Mutations in a nanobody designed against a serine kinase from Eubacteriales

Target, a Eubacteriales serine kinase (possibly a single domain of it): MITKTISLNTIVDVKEFVNIVARYDFEVDLVSGRYHIDGKSIMGIFSLDLSKPIKMEIHSDDCDAFLKEIQRFIVE

Starting binder, a 116-residue nanobody (VHH): QLQLVESGGGLVQAGGSLRLSCTASGSTIVMGWFRQGPGKEREFVAVINNDTGRTYYVDSVKGRFTISRDNAKNTLYLQMNSLKSEDTAVYYCAAVSYSNGYRTYWGKGTRVTVSS

This is the structural model for those sequences.
Amino acid sequence: MITKTISLNTIVDVKEFVNIVARYDFEVDLVSGRYHIDGKSIMGIFSLDLSKPIKMEIHSDDCDAFLKEIQRFIVE
Amino acid sequence: QLQLVESGGGLVQAGGSLRLSCTASGSTIVMGWFRQGPGKEREFVAVINNDTGRTYYVDSVKGRFTISRDNAKNTLYLQMNSLKSEDTAVYYCAAVSYSNGYRTYWGKGTRVTVSS
Repeated sequence: MITKTISLNTIVDVKEFVNIVARYDFEVDLVSGRYHIDGKSIMGIFSLDLSKPIKMEIHSDDCDAFLKEIQRFIVE
Repeated sequence: QLQLVESGGGLVQAGGSLRLSCTASGSTIVMGWFRQGPGKEREFVAVINNDTGRTYYVDSVKGRFTISRDNAKNTLYLQMNSLKSEDTAVYYCAAVSYSNGYRTYWGKGTRVTVSS
């Protein structure tokens, strides 16, 4: 499992992120505060406080291509 | 199981207004509206987060549609003004509940037809 921190500031960011995640077989979870949601669920993402960084848990050791596609959402 | 019941759809002339309602049978984290036009995929319209109070809209409806919620009634509203023929669709209520792993629940939809 690989962990990254992401930021999704606009609805365009959310739509693009979900479209990317949906193309991969492995699970991607998003965690913020008490919420632990499916990164493939647009309604789940809107349950999070998008004004804050979000923890992303990638359930694959082979995800370099995915990481390149979502690189612009990654924060430190 | 969370139940979502939409109402308020109908036939309206271009430039007109409609108000959609969606009543939830229990508590929700987030509620929103999606729509599906003829031969199209279901698309996001608007959402309101119950915890943060934040609202989000697709660009094509900004300034024309207003999403709101009555907490006491567990009821979601979509005020649709300045309607256009391209707004013709079945409108679906969606919600996420605290239960069942934050699953998304969907209503059966309410039809909106905008005539010229």

The site centres on a target helix bearing I42, M43, F46 and S47, flanked by I11 and by the strand residues Y35 and I37. In the starting design, binder V30, F34, V47, A94, V96 and T104 surround target M43, while binder V30, F44, V47 and Y56 meet target F46. Binder N49 hydrogen-bonds to the backbone of target F46 and S47. Numbering runs sequentially along each chain and follows no antibody scheme.

All structures and effects described here are computed predictions, judged at the interface, rather than measurements. Each variant is made from and compared with the reference, the best design up to that point.

1. G32K+N49K+Y102T is predicted to be very harmful. In the starting design, binder G32 grazes target M43, binder N49 bonds to the target helix backbone, and binder Y102 rests on target Y35 and I37. The variant cannot be placed reliably on the target. Either lysine could bring bulk and charge into a confined space, but the three effects cannot be separated, and the starting design remains the reference.

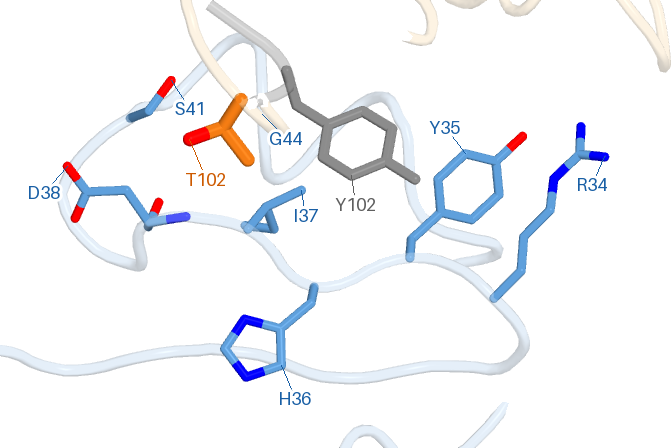
Binder Y102T near target R34, Y35, H36, I37, D38, S41 and G44, with the variant laid onto the earlier pose (old side chain gray, new one orange, target residues blue). Only one of the repeated predictions is pictured each time, with dashes for its possible hydrogen bonds; the text follows the consensus of the predictions, so the two can differ.

2. G101R is predicted to be helpful. The glycine makes no lasting contact, whereas the arginine lies against target Y35 and I37. Binder Y102 meanwhile leaves target Y35 and picks up target D38. The long arginine side chain probably helps by covering strand surface that glycine cannot reach, and no salt bridge is seen for it here. G101R is carried forward.

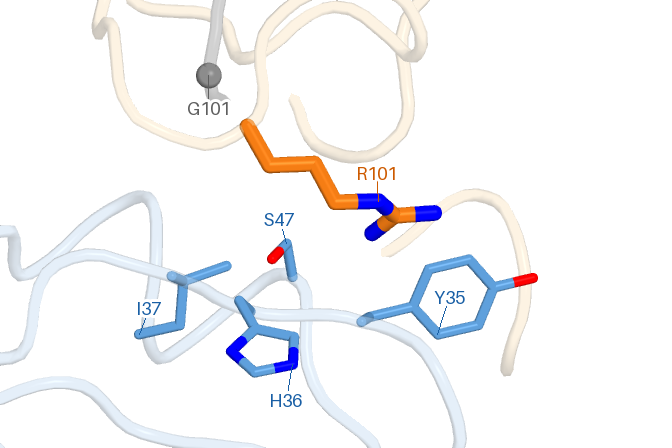
Binder G101R beside target Y35, H36, I37 and S47, with the earlier binder laid onto the variant's pose.

3. T52A+A95F+T104W is predicted to be strongly harmful and is discarded. In the reference, binder T52 touches target D49, binder A95 only skims target M43, and binder T104 lies against that methionine while hydrogen-bonding to target S41. No dependable complex emerges for the variant. Two new aromatic rings may crowd the binder around target M43, although no single mutation can be blamed.

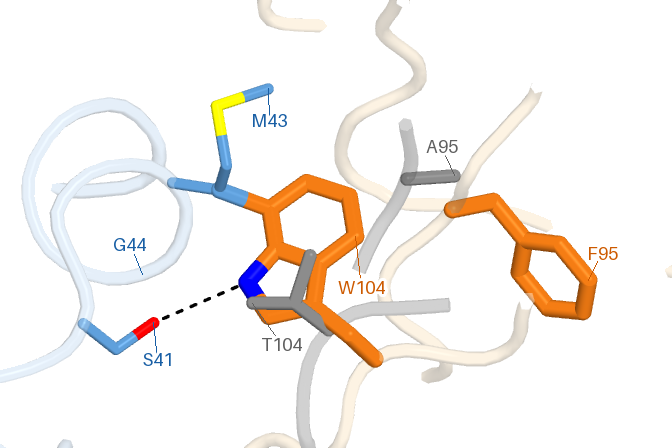
Binder T104W and A95F with target S41, M43 and G44.

4. For A95Y, the predicted effect is harmful, and alanine is retained. Tyrosine makes no more contact with target M43 than alanine does, and binder Y102 loses its contact with target D38. The ring thus adds nothing to the interface and may instead disturb the neighbouring binder loop.

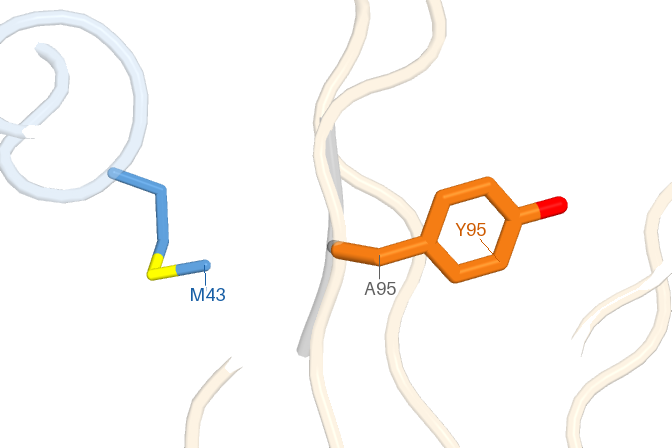
Binder A95Y with target M43.

5. N100Y is predicted to be harmful and is not kept. Neither asparagine nor tyrosine holds a contact with the target, so the effect appears to be indirect. Binder R101 comes off target Y35, and binder Y102 returns to that residue from target D38. This partly undoes the arrangement that came with G101R, which may explain the setback.

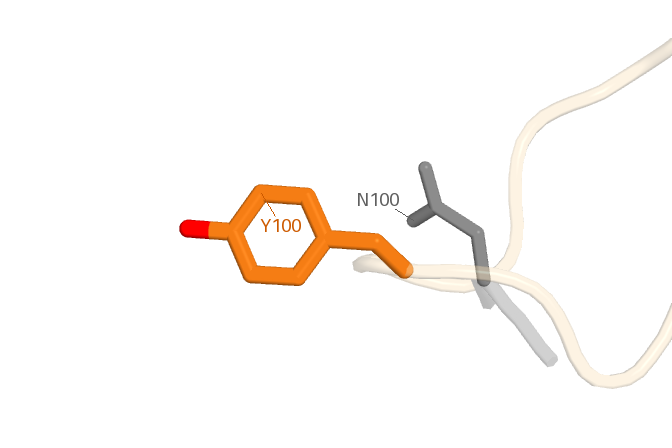
Binder N100Y, with no target residue near enough to be drawn.

6. T52N+R54H+A94F is predicted to be severely harmful. In the reference, binder T52 touches target D49, binder R54 forms a salt bridge with it, and binder A94 sits against target M43. The variant has no trustworthy placement. A mostly uncharged histidine is a poor substitute in a salt bridge, and phenylalanine may not fit beside the methionine, but neither explanation is tested alone here. The reference stands.

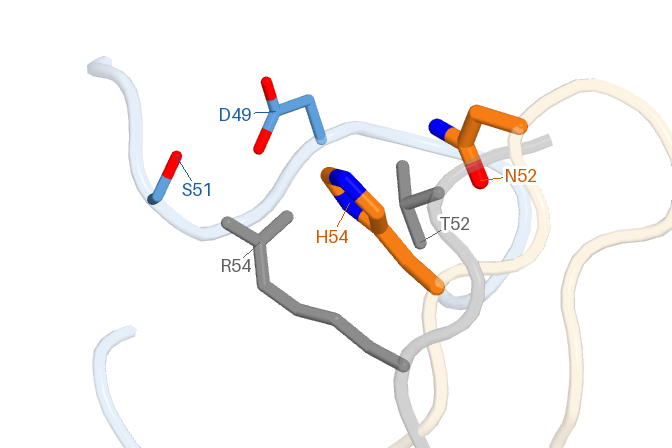
Binder R54H and T52N with target D49 and S51.

7. T104D is predicted to be harmful in this reference, so threonine stays. Like threonine, the aspartate hydrogen-bonds to target S41 and contacts target M43. The losses lie elsewhere, as binder T52 parts from target D49 and binder R101 from target Y35. A charge that gains no new partner may be costly at an interface, but the local contacts do not explain the result.

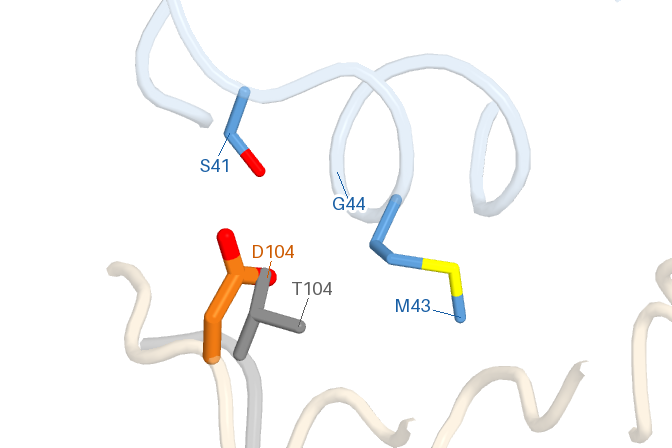
Binder T104D with target S41, M43 and G44.

8. G32I is predicted to be highly harmful and is dropped. The glycine lies just within reach of target M43, and with isoleucine there the complex is no longer modelled with confidence. The absence of a side chain probably leaves room for the methionine among the surrounding binder residues. That reading also fits variant 1, which places lysine here.

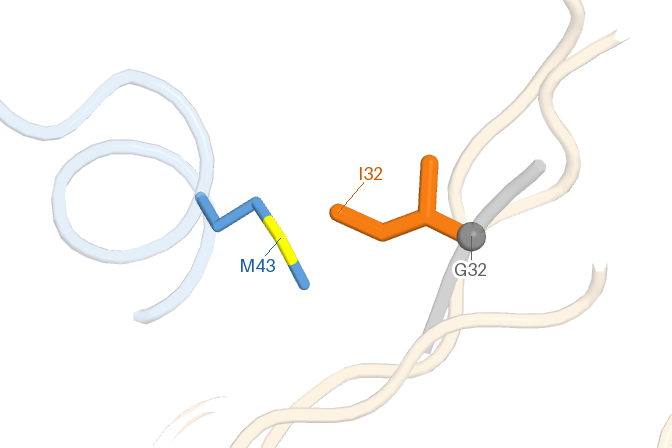
Binder G32I with target M43.

9. With Y56L, the predicted effect is harmful. The tyrosine spans target F46 and L50, whereas leucine reaches only the former. Binder N49 also loses its hydrogen bond to the backbone of target S47. Hydrophobic character alone seems insufficient at this position, where a broad ring can cover more of the patch. The reference keeps its tyrosine.

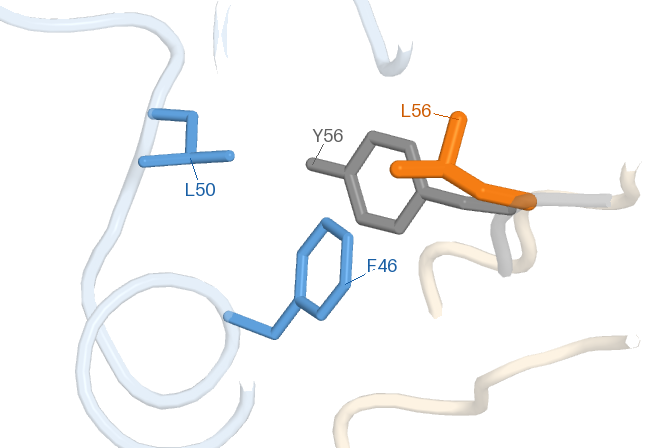
Binder Y56L with target F46 and L50.

10. R101P is predicted to be harmful, and arginine is kept. Its packing against target Y35 and I37 gives way to glancing contacts between the proline and target H36, I37 and G44. Proline is probably too short to cover the strand, and its ring may also restrict the backbone of the binder loop.

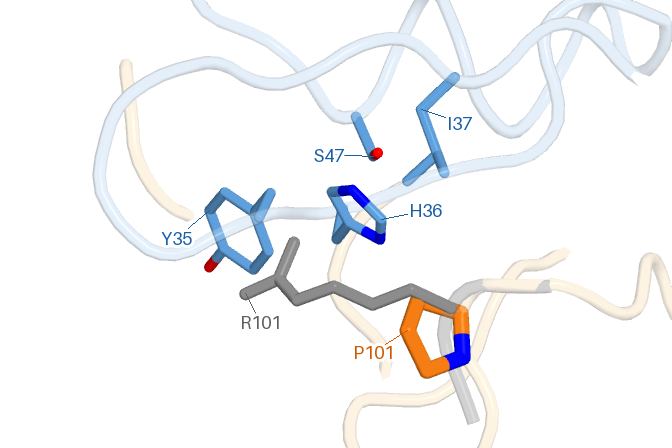
Binder R101P with target Y35, H36, I37 and S47.

11. I29T+V30F+R54K is predicted to be very harmful and is set aside. In the reference, binder I29 touches target S47, binder V30 nestles among target M43, F46 and S47, and binder R54 pairs with target D49. The variant yields no reliable binding geometry. A phenylalanine in the valine's close-fitting position is a plausible cause, though the other two mutations may contribute.

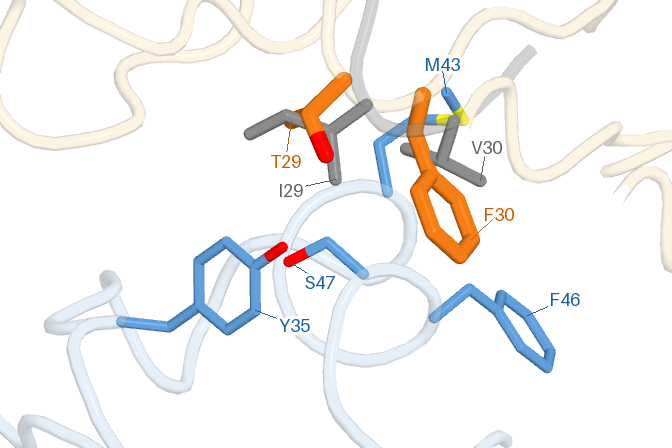
Binder V30F and I29T with target Y35, M43, F46 and S47.

12. Y102T is predicted to be harmless, leaving the design about level with the reference, which is unchanged. The tyrosine hydrogen-bonds to target D29 and lies along target H36, I37 and D38, while threonine merely brushes target H36. The salt bridge from binder R54 to target D49 also disappears. These losses would suggest a penalty, so the contacts do not account for the outcome. The result does point to the lysines as the likelier problem in variant 1.

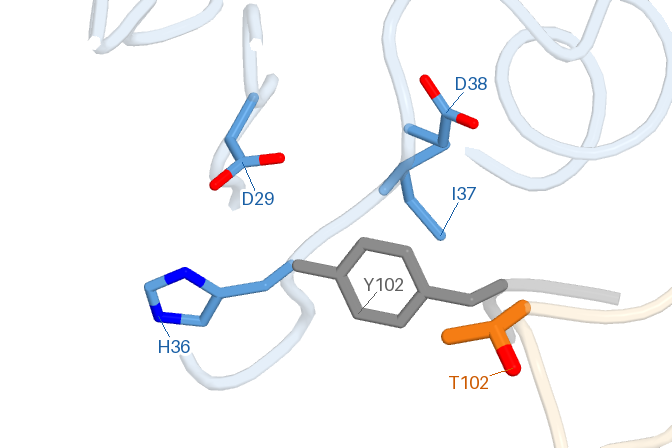
Binder Y102T with target D29, H36, I37 and D38.

13. A94M is predicted to be severely harmful and is not adopted. The alanine methyl group sits directly against target M43, and the variant cannot be positioned with any certainty. Since both residues are hydrophobic, size is the likely difficulty: the longer side chain may compete for the space that target M43 occupies. A94F in variant 6 is consistent with this.

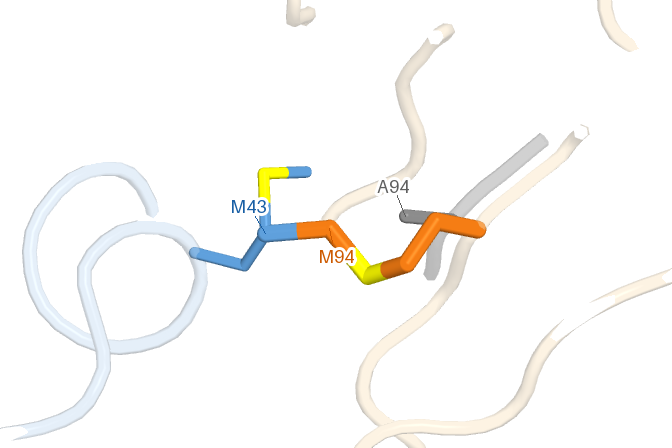
Binder A94M with target M43.

14. For A94L+T104D, the predicted effect is strongly harmful, and the reference stands. Leucine still contacts target M43, and aspartate preserves the threonine's contacts with target S41 and M43. Binder N49 gains packing against target S47, but binder F34 loses touch with target M43, suggesting that leucine distorts the pocket. T104D alone is less harmful in the same reference (variant 7), so A94L probably adds to the damage.

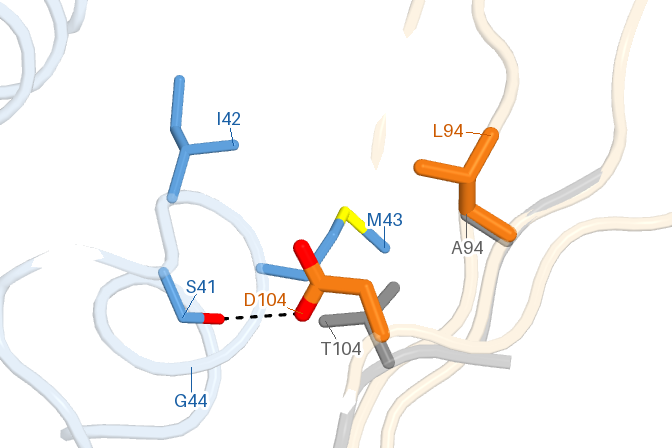
Binder T104D and A94L with target S41, I42, M43 and G44.

15. V47M+R101Y is predicted to be highly harmful, and neither mutation is kept. Methionine retains the valine's contacts with target M43 and F46. Tyrosine covers target Y35 and I37 as arginine does, and adds target H36. Binder Y102 gains a hydrogen bond to the backbone of target H36 but leaves target D38, and binder R54 loses its salt bridge to target D49. These modest shifts do not explain so large an effect, for which crowding at the helix and loss of the arginine's charge are both possible causes.

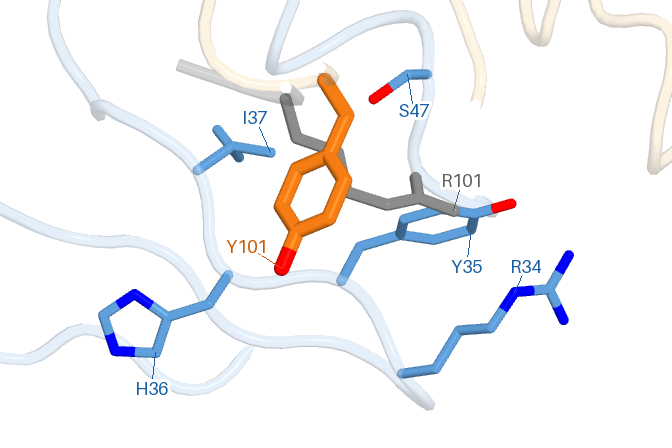
Binder R101Y with target R34, Y35, H36, I37 and S47.

16. D51R+Y56W+Y102G is predicted to be helpful, and all three mutations enter the reference. Binder D51 has no stable contact in the preceding reference, whereas arginine lies on target Y35 and hydrogen-bonds to the backbone of target S47. Binder W56 keeps the tyrosine's contacts with target F46 and L50 and extends to target N9, T10 and I11. Binder G102 gives up the strand contacts and bonds through its backbone to target S41. Perhaps using the vacated space, binder R101 leaves target Y35 and forms a salt bridge with target D29 and a backbone-to-backbone hydrogen bond with target D38. Binder N49 gains packing on target S47, while binder R54 loses its pairing with target D49. The gain cannot be assigned to any one mutation.

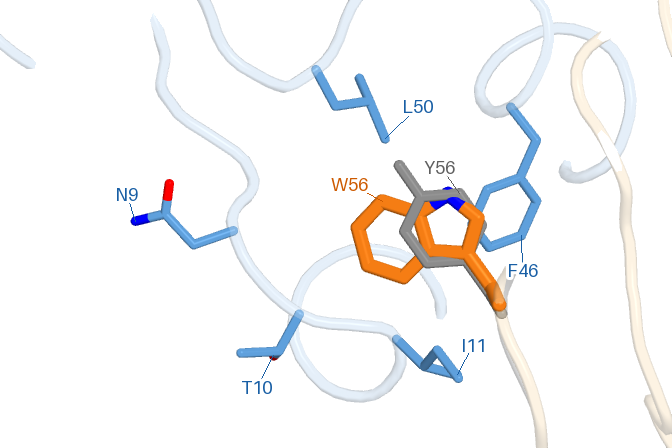
Binder Y56W with target N9, T10, I11, F46 and L50.

17. V30A+T104D is predicted to be helpful and is carried forward. Alanine keeps the valine's contact with target S47 but releases target M43 and F46. Binder T104 touches only target M43 in the preceding reference, whereas aspartate also packs against and hydrogen-bonds to target S41, and bonds to the backbone of target I42 and M43. Binder V96 additionally reaches target G44. A carboxylate suits the exposed amide groups at the start of a helix, and these backbone bonds are absent in variants 7 and 14. The smaller alanine, the mutations of variant 16, or both may let the aspartate settle there, but its own contribution is not isolated.

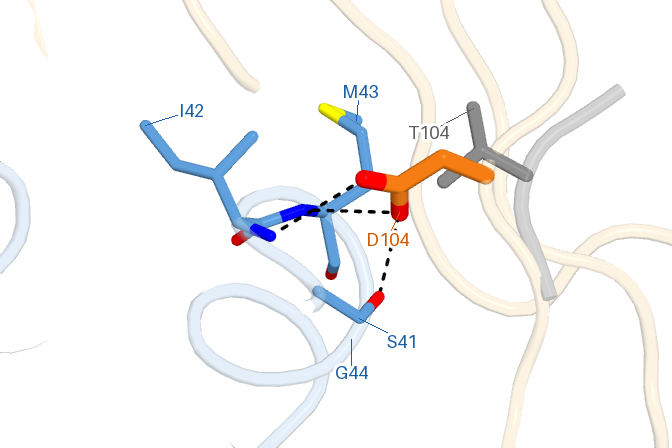
Binder T104D with target S41, I42, M43 and G44.

The best design is variant 17, which carries V30A+D51R+Y56W+G101R+Y102G+T104D. It is predicted to be far better than the starting design, and its interface is modelled with confidence.

Final binder: QLQLVESGGGLVQAGGSLRLSCTASGSTIAMGWFRQGPGKEREFVAVINNRTGRTWYVDSVKGRFTISRDNAKNTLYLQMNSLKSEDTAVYYCAAVSYSNRGRDYWGKGTRVTVSS

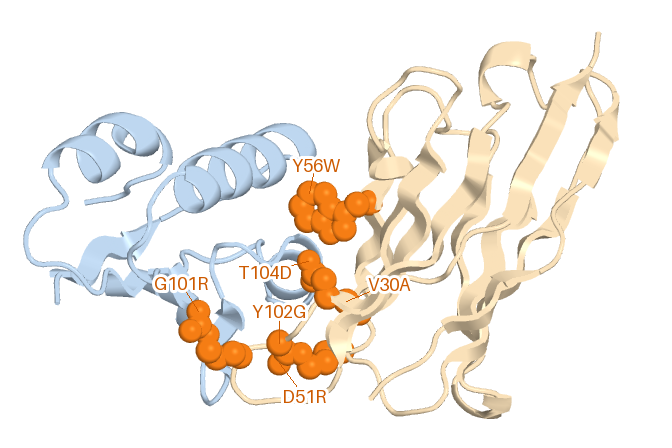
The whole final complex, with the target pale blue, the binder pale orange and the side chains that differ from the start shown as orange spheres.

The predictions favor a binder that receives the target helix in a hydrophobic pocket with room for target M43. Binder F34, V47, A94 and V96 line that pocket, while binder F44 and V47 meet target F46. Glycine is favored at binder position 32 and alanine at 94 and 95, with alanine or valine at 30. At binder position 56, a broad aromatic ring is preferred to leucine, and tryptophan reaches from target F46 and L50 across to target N9, T10 and I11.

Around this core, the favored polar side chains engage the target's backbone and acidic residues. Binder N49 and R51 bond to the backbone at the end of the helix, and binder D104 to its start, although that aspartate is favored only in the company of the other final mutations. Arginine at binder position 101 is the only mutation predicted to help by itself, and in the final design it forms salt bridges with target E27, D29 and D38. Binder position 102 needs no large side chain.

The predictions argue most strongly against added bulk at binder positions 32 and 94. They also disfavor tyrosine at binder positions 95 and 100, where it gains no target contact, and proline at 101. N49K, V30F, V47M, R101Y and T104W warrant caution too, although each appears only in combination with other mutations.